# Side-chain swaps in a nanobody against a DUF995 protein

The target was a DUF995 domain-containing protein from Caulobacteraceae: MLFATLTAALMLQAAPTAADLAPAFGNTLLSTYPDGRTARMWLQPAGRFEGRGRRGGLSSGVWRVRDGQVCFSQRRPVPLPGSFCTPIVKGGVGTAWTAKAVTGETIRVQLVAGR

The starting binder was a nanobody (VHH): QLQLVESGGGLVQPGGSLRLSCEASGFTFSLLDFGWYRQAPGKQRELVAFIFTDGSTNYADSVKGRFTISRDNAKNTVYLQMNSLRPEDTAIYYCAAVERGPFEADVYWGKGTPVTVSS

In silico complex, binder last:
Amino acid sequence: MLFATLTAALMLQAAPTAADLAPAFGNTLLSTYPDGRTARMWLQPAGRFEGRGRRGGLSSGVWRVRDGQVCFSQRRPVPLPGSFCTPIVKGGVGTAWTAKAVTGETIRVQLVAGR
Amino acid sequence: QLQLVESGGGLVQPGGSLRLSCEASGFTFSLLDFGWYRQAPGKQRELVAFIFTDGSTNYADSVKGRFTISRDNAKNTVYLQMNSLRPEDTAIYYCAAVERGPFEADVYWGKGTPVTVSS
């Protein structure tokens, strides 16, 4: 999968789909916060996820794709209302990007090999 | 140290009212979502009311129209106004603070405040 933005003014990229999440299966979405703490998420093909927050809290729930976004609905440790969606970023292991937490913090996310 | 302290529980007659408070310390309060959950004996802990950082709310169907969640960011406090109380509202009420990342959330709990609705 080529993730190229240098000629974006001349090229129209196709919107991401659920297939673009396949590189994450079996691997880790690693989030690094400005203070150096990390969080981890593991996506599974059957629409399930597990996570470990920056303070070590464990979570799990389901995900689904909608309009180029992956949306998470946490079920454990307790159900949280609603879902949270973030844009799908195309690319394999090594791909990195930034996301914003609800706090306004800029979070570096990277797809890393292994669990 | 992260801490949530609930207060305002007690014994009340059916049809009565209580106001629960949850004071948070050791957090940046304005950056958190909060929820009230309750647990009756022999049952799982269930969502009662939830308030997001932007002030929007969500309620369990069983409490809509009777309970109101609110937050005061200046006092680092979340409230649950409970009106028209029924015996089935009897439970230990827990404050939860929710610290969201880009994908996941950490949930922190208070010790709970008991509410008994009984004649």

Residues are numbered sequentially along each chain, not by an antibody scheme. All complexes were modelled, and the binding outcomes drawn from them are predictions, not measurements.

The target site included a largely nonpolar patch of strand residues (Met41, Phe72, Thr86, Val109), a basic loop bearing Arg54 and Arg55, and a proline-rich loop around Pro81. The binder's third complementarity-determining region (CDR3) reached all three, while CDR2 and several framework residues met the proline-rich loop.

## Phe103Glu

In CDR3, Phe103 rested against target Met41, Phe72, Thr86 and Val109. With glutamate there, computed binding fell far below that of the starting design. No reliable pose emerged, but burying a charge in this patch would probably be costly.

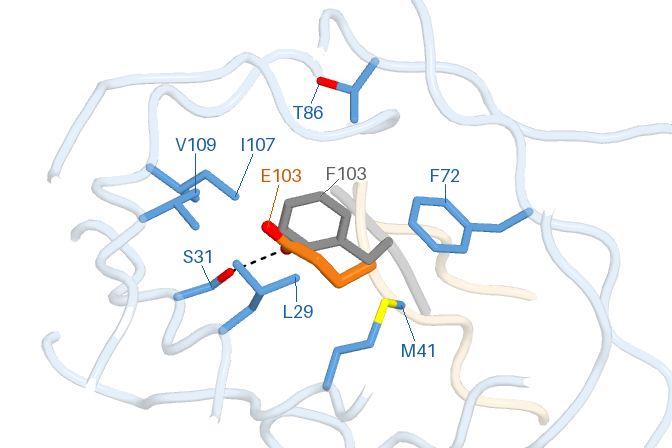
Phe103Glu, with the old side chain gray, the new one orange, and target residues including Met41 and Phe72 blue. These views use one predicted model apiece and draw its polar contacts as dashes; the text follows the consensus of the predictions, so the two can differ.

## Phe103Val

Valine replaced the same ring amid the same four partners, and the calculation disfavored it. Of those contacts only Met41 survived, suggesting that valine was too short to fill the patch.

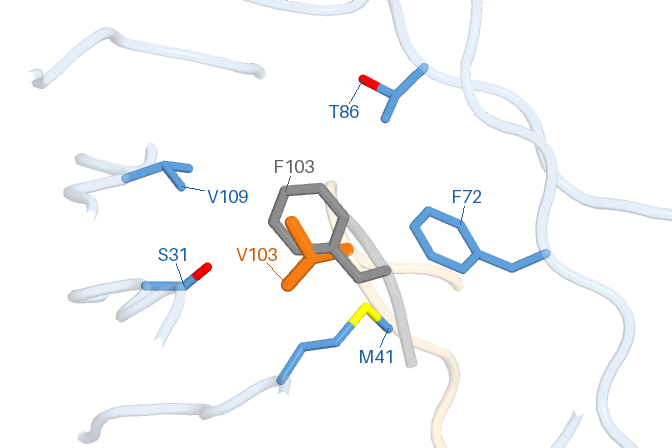
Phe103Val among target Met41, Phe72, Thr86 and Val109.

## Arg100Trp

Arg100 of CDR3 lay against target Val102. Tryptophan was predicted to be deleterious. It kept Val102 and added target Leu80, so the contacts alone did not explain the decline.

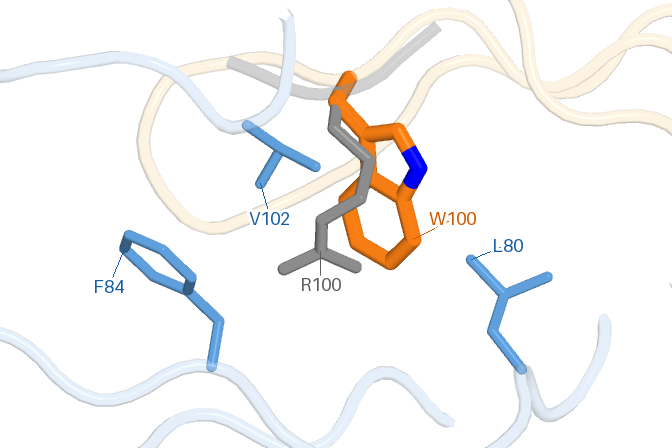
Arg100Trp near target Leu80, Phe84 and Val102.

## Asp106Gln

In CDR3, Asp106 touched target Gly53 and hydrogen-bonded to the backbone of Arg55 and Gly57. Computed binding went down sharply with glutamine. The amide touched Arg55 but made neither bond, and binder Leu31 lost target Thr103. The basic loop probably preferred a carboxylate.

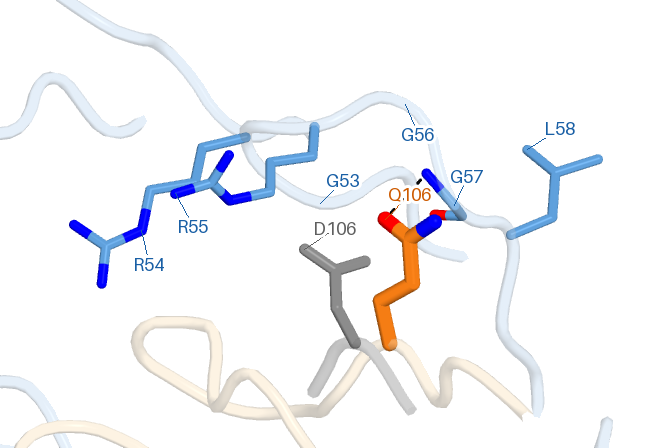
Asp106Gln beside target Gly53 through Leu58.

## Asp106Glu

Glutamate lengthened the aspartate bound to that backbone by one methylene. The swap was predicted to be beneficial, and this variant became the running best. Glu106 hydrogen-bonded to the backbone of target Arg54, Arg55, Gly56 and Gly57, although binder Glu104 lost target Gly53. Extra reach apparently let the same charge engage more of the loop.

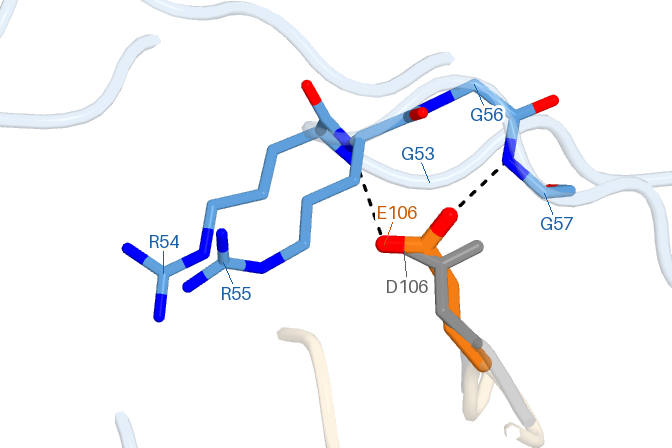
Asp106Glu beside target Gly53 through Gly57.

## Arg100Ile

In the running best, binder Arg100 only grazed target Phe84 and Val102. Isoleucine left computed binding about level and was not kept. It settled against Phe84, while elsewhere one hydrogen bond formed and another broke, changes that may have balanced out.

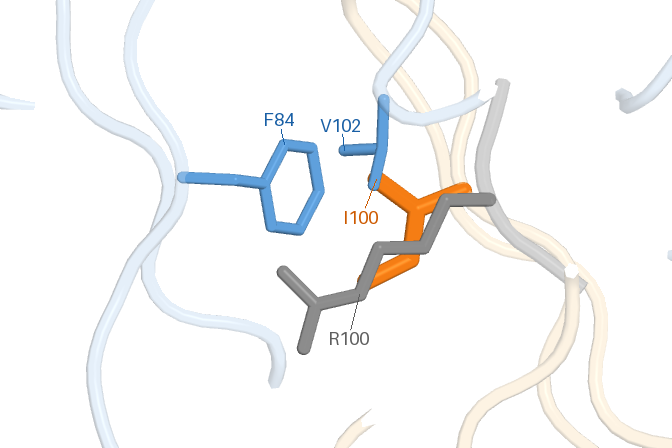
Arg100Ile with target Phe84 and Val102.

## Phe103Val alongside Glu106

Valine was tried again at binder Phe103, which now touched target Leu29 as well as its original partners. Computed binding went down. Valine reached only Met41 and Phe72, again suggesting an underfilled patch.

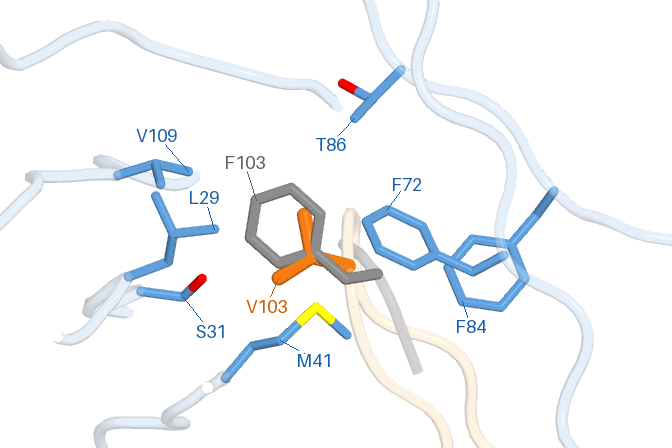
Phe103Val among target Leu29, Met41, Phe72 and their neighbors.

## Glu106Tyr

Tyrosine replaced binder Glu106, which bonded to the target backbone from Arg54 to Gly57. The calculation strongly disfavored this variant. The ring lay against target Arg52, Gly53 and Gly57 without those hydrogen bonds, so packing seemed a poor substitute for the carboxylate.

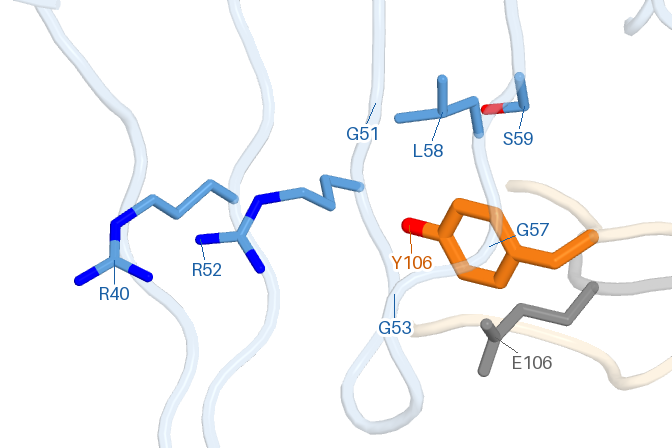
Glu106Tyr near target Arg52, Gly53 and Gly57.

## Gly101Leu

Gly101 of CDR3 made only glancing contact with target Tyr33. Computed binding went up with leucine, which joined Glu106 in the running best. Leu101 packed against Tyr33, plausibly covering aromatic surface that glycine left exposed.

Other contacts shifted too. Binder Phe52 reached target Gly82 and binder Arg100 bonded to the backbone of target Pro81, while losses included the salt bridge from binder Glu99 to target Arg55.

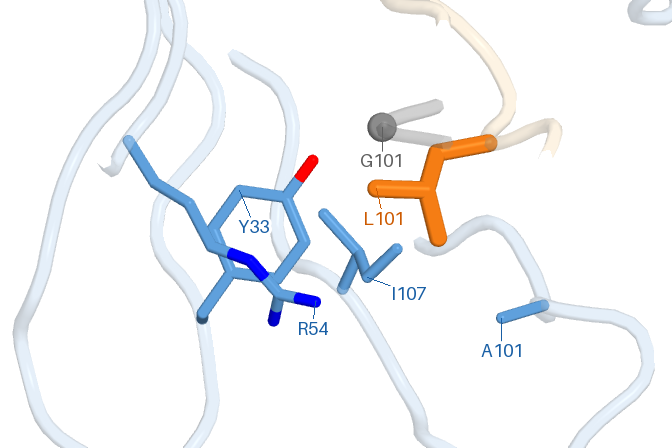
Gly101Leu with target Tyr33, Arg54, Ala101 and Ile107.

## Glu104Ser

Glu104 of CDR3 touched target Gly53 and hydrogen-bonded to Tyr33 and the Arg54 backbone. Serine was predicted to be highly deleterious. Only the Tyr33 bond remained, and binder Glu106 lost a salt bridge it had by then formed with target Arg54. The longer, acidic side chain may have helped position the basic loop.

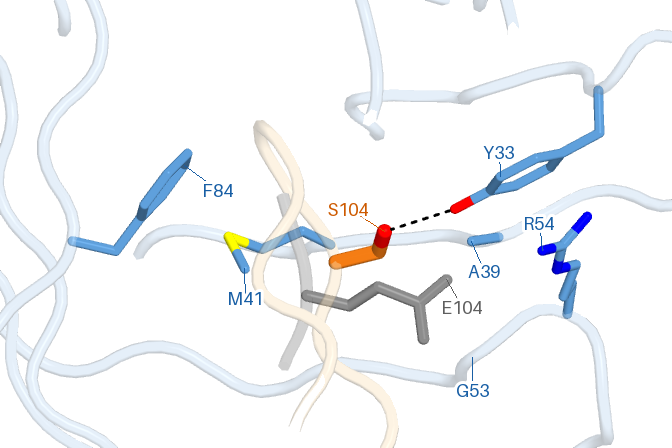
Glu104Ser near target Tyr33, Gly53 and Arg54.

## Phe103Leu

Binder Phe103 now contacted target Leu29, Met41, Phe72, Thr86, Trp97 and Val109. Leucine was predicted to be neutral, and phenylalanine stayed. Leucine held every partner except Trp97, implying that sufficient nonpolar bulk mattered more than aromaticity.

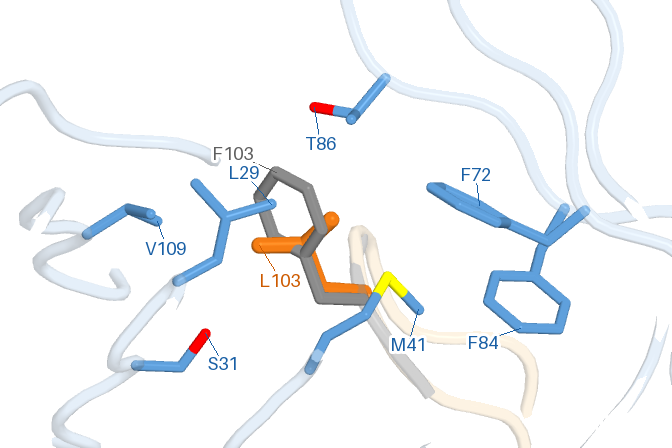
Phe103Leu among target Leu29, Met41, Phe72, Thr86 and Val109.

## Tyr108Ile

At the end of CDR3, Tyr108 leaned on target Arg55. Isoleucine sent computed binding steeply down. It found no stable target contact, and binder Glu106 lost its salt bridge to target Arg54, although binder Glu99 regained one to Arg55. A broad ring probably offered arginine a surface that the shorter, branched chain could not.

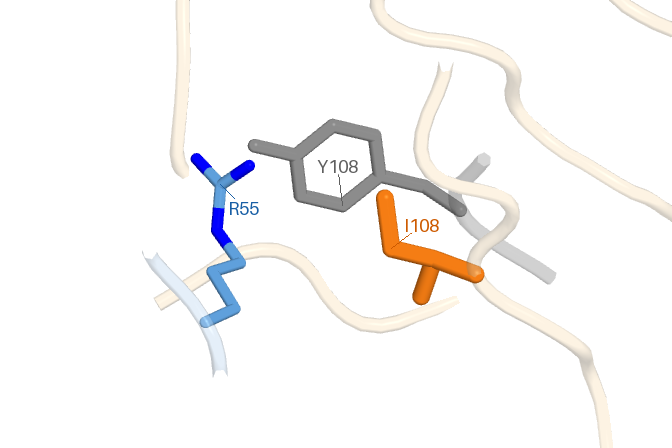
Tyr108Ile beside target Arg55.

## Arg100His

Histidine replaced binder Arg100, then hydrogen-bonded to the backbone of target Pro81. Computed binding was essentially unchanged, and arginine was retained. Histidine traded that bond for contact with target Phe84, apparently an even exchange.

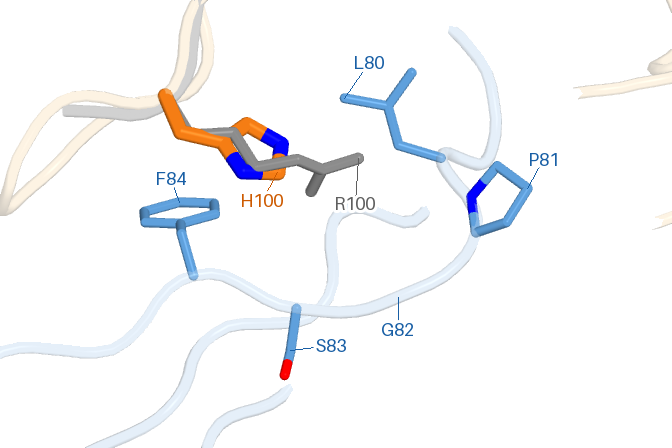
Arg100His beside target Leu80 through Phe84.

## Phe50Leu

In CDR2, Phe50 sat against target Pro81. The swap to leucine was heavily disfavored by the calculation. Without a dependable pose, its contacts could not be read, but aromatic faces pack well on proline and losing that pairing was a plausible cause.

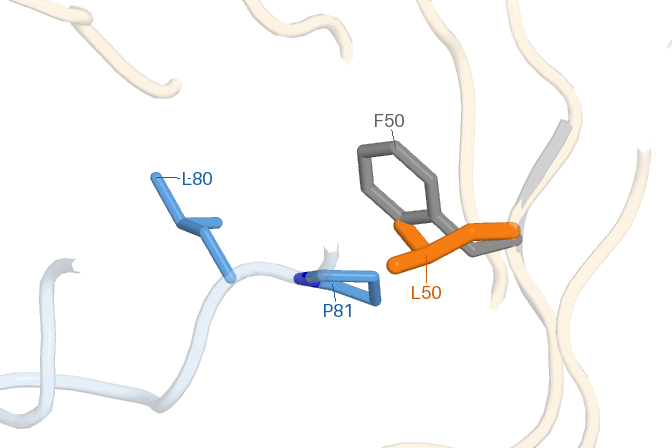
Phe50Leu, overlaid on the earlier design's pose, with target Leu80 and Pro81.

## Phe52Trp

Phe52, also in CDR2, covered target Pro81 and Gly82. Computed binding dropped greatly with tryptophan. The new ring kept only Pro81, while binder Asn58 and Arg100 both lost their contacts with that proline. The larger indole may have disturbed a closely fitted cluster.

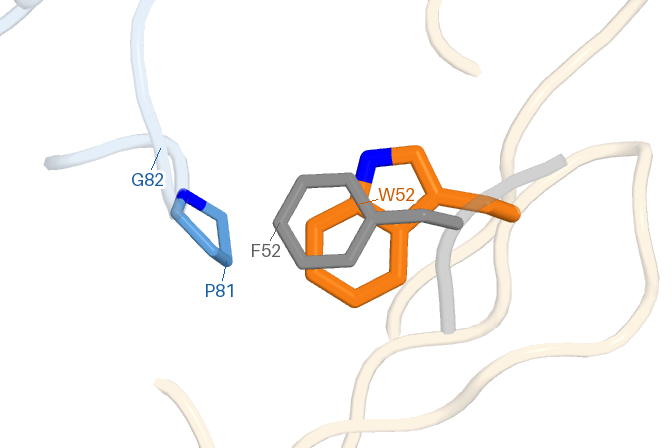
Phe52Trp beside target Pro81 and Gly82.

## Ala105Leu

Ala105 of CDR3 touched target Phe84. Leucine was predicted to be strongly deleterious. It met target Gln74 instead, binder Glu104 picked up new contacts, and binder Glu106 lost its salt bridge to target Arg54. The added bulk probably displaced this stretch of CDR3.

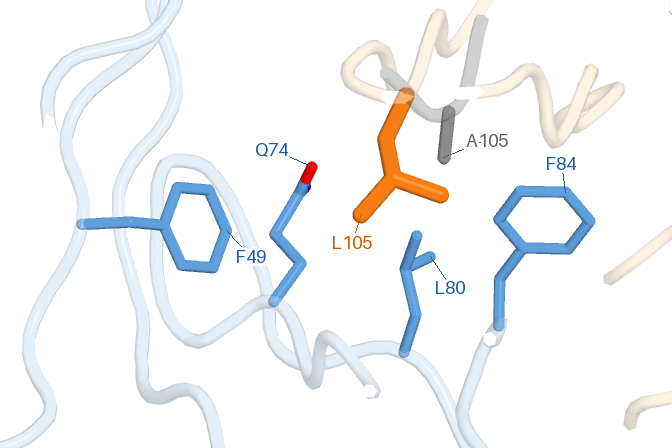
Ala105Leu with target Phe49, Gln74, Leu80 and Phe84.

## Asp106Glu/Gly101Leu

The best design overall carried Asp106Glu/Gly101Leu: QLQLVESGGGLVQPGGSLRLSCEASGFTFSLLDFGWYRQAPGKQRELVAFIFTDGSTNYADSVKGRFTISRDNAKNTVYLQMNSLRPEDTAIYYCAAVERLPFEAEVYWGKGTPVTVSS

Its computed binding was far above that of the start, and its interface was modelled with confidence.

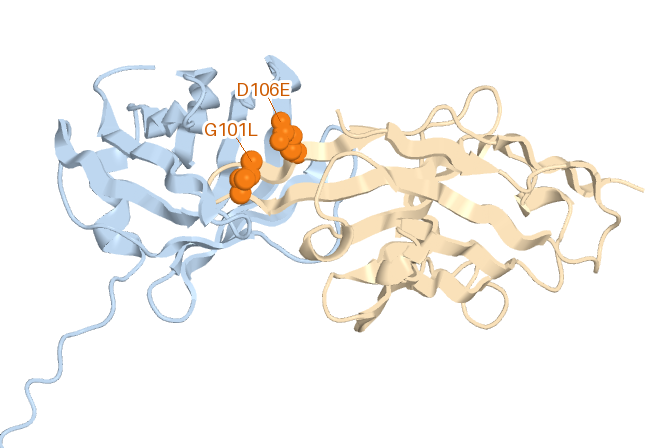
The final complex, with the target pale blue, the binder pale orange, and the Asp106Glu/Gly101Leu side chains as orange spheres.

## What this target wants from a binder

On the target's strands, the predictions favored a large nonpolar side chain at binder position 103, either phenylalanine or leucine, and leucine over glycine at 101, against target Tyr33. At the basic loop they favored glutamates at binder positions 104 and 106, with Tyr108 against target Arg55. Around target Pro81, they preferred phenylalanine at binder positions 50 and 52.

The calculations disfavored valine or glutamate at binder position 103, removal of either acid at 104 or 106, aliphatic replacements for the rings at 50 and 108, and extra bulk at 52 or 105. Position 100 was more permissive, accepting arginine, isoleucine or histidine, though not tryptophan.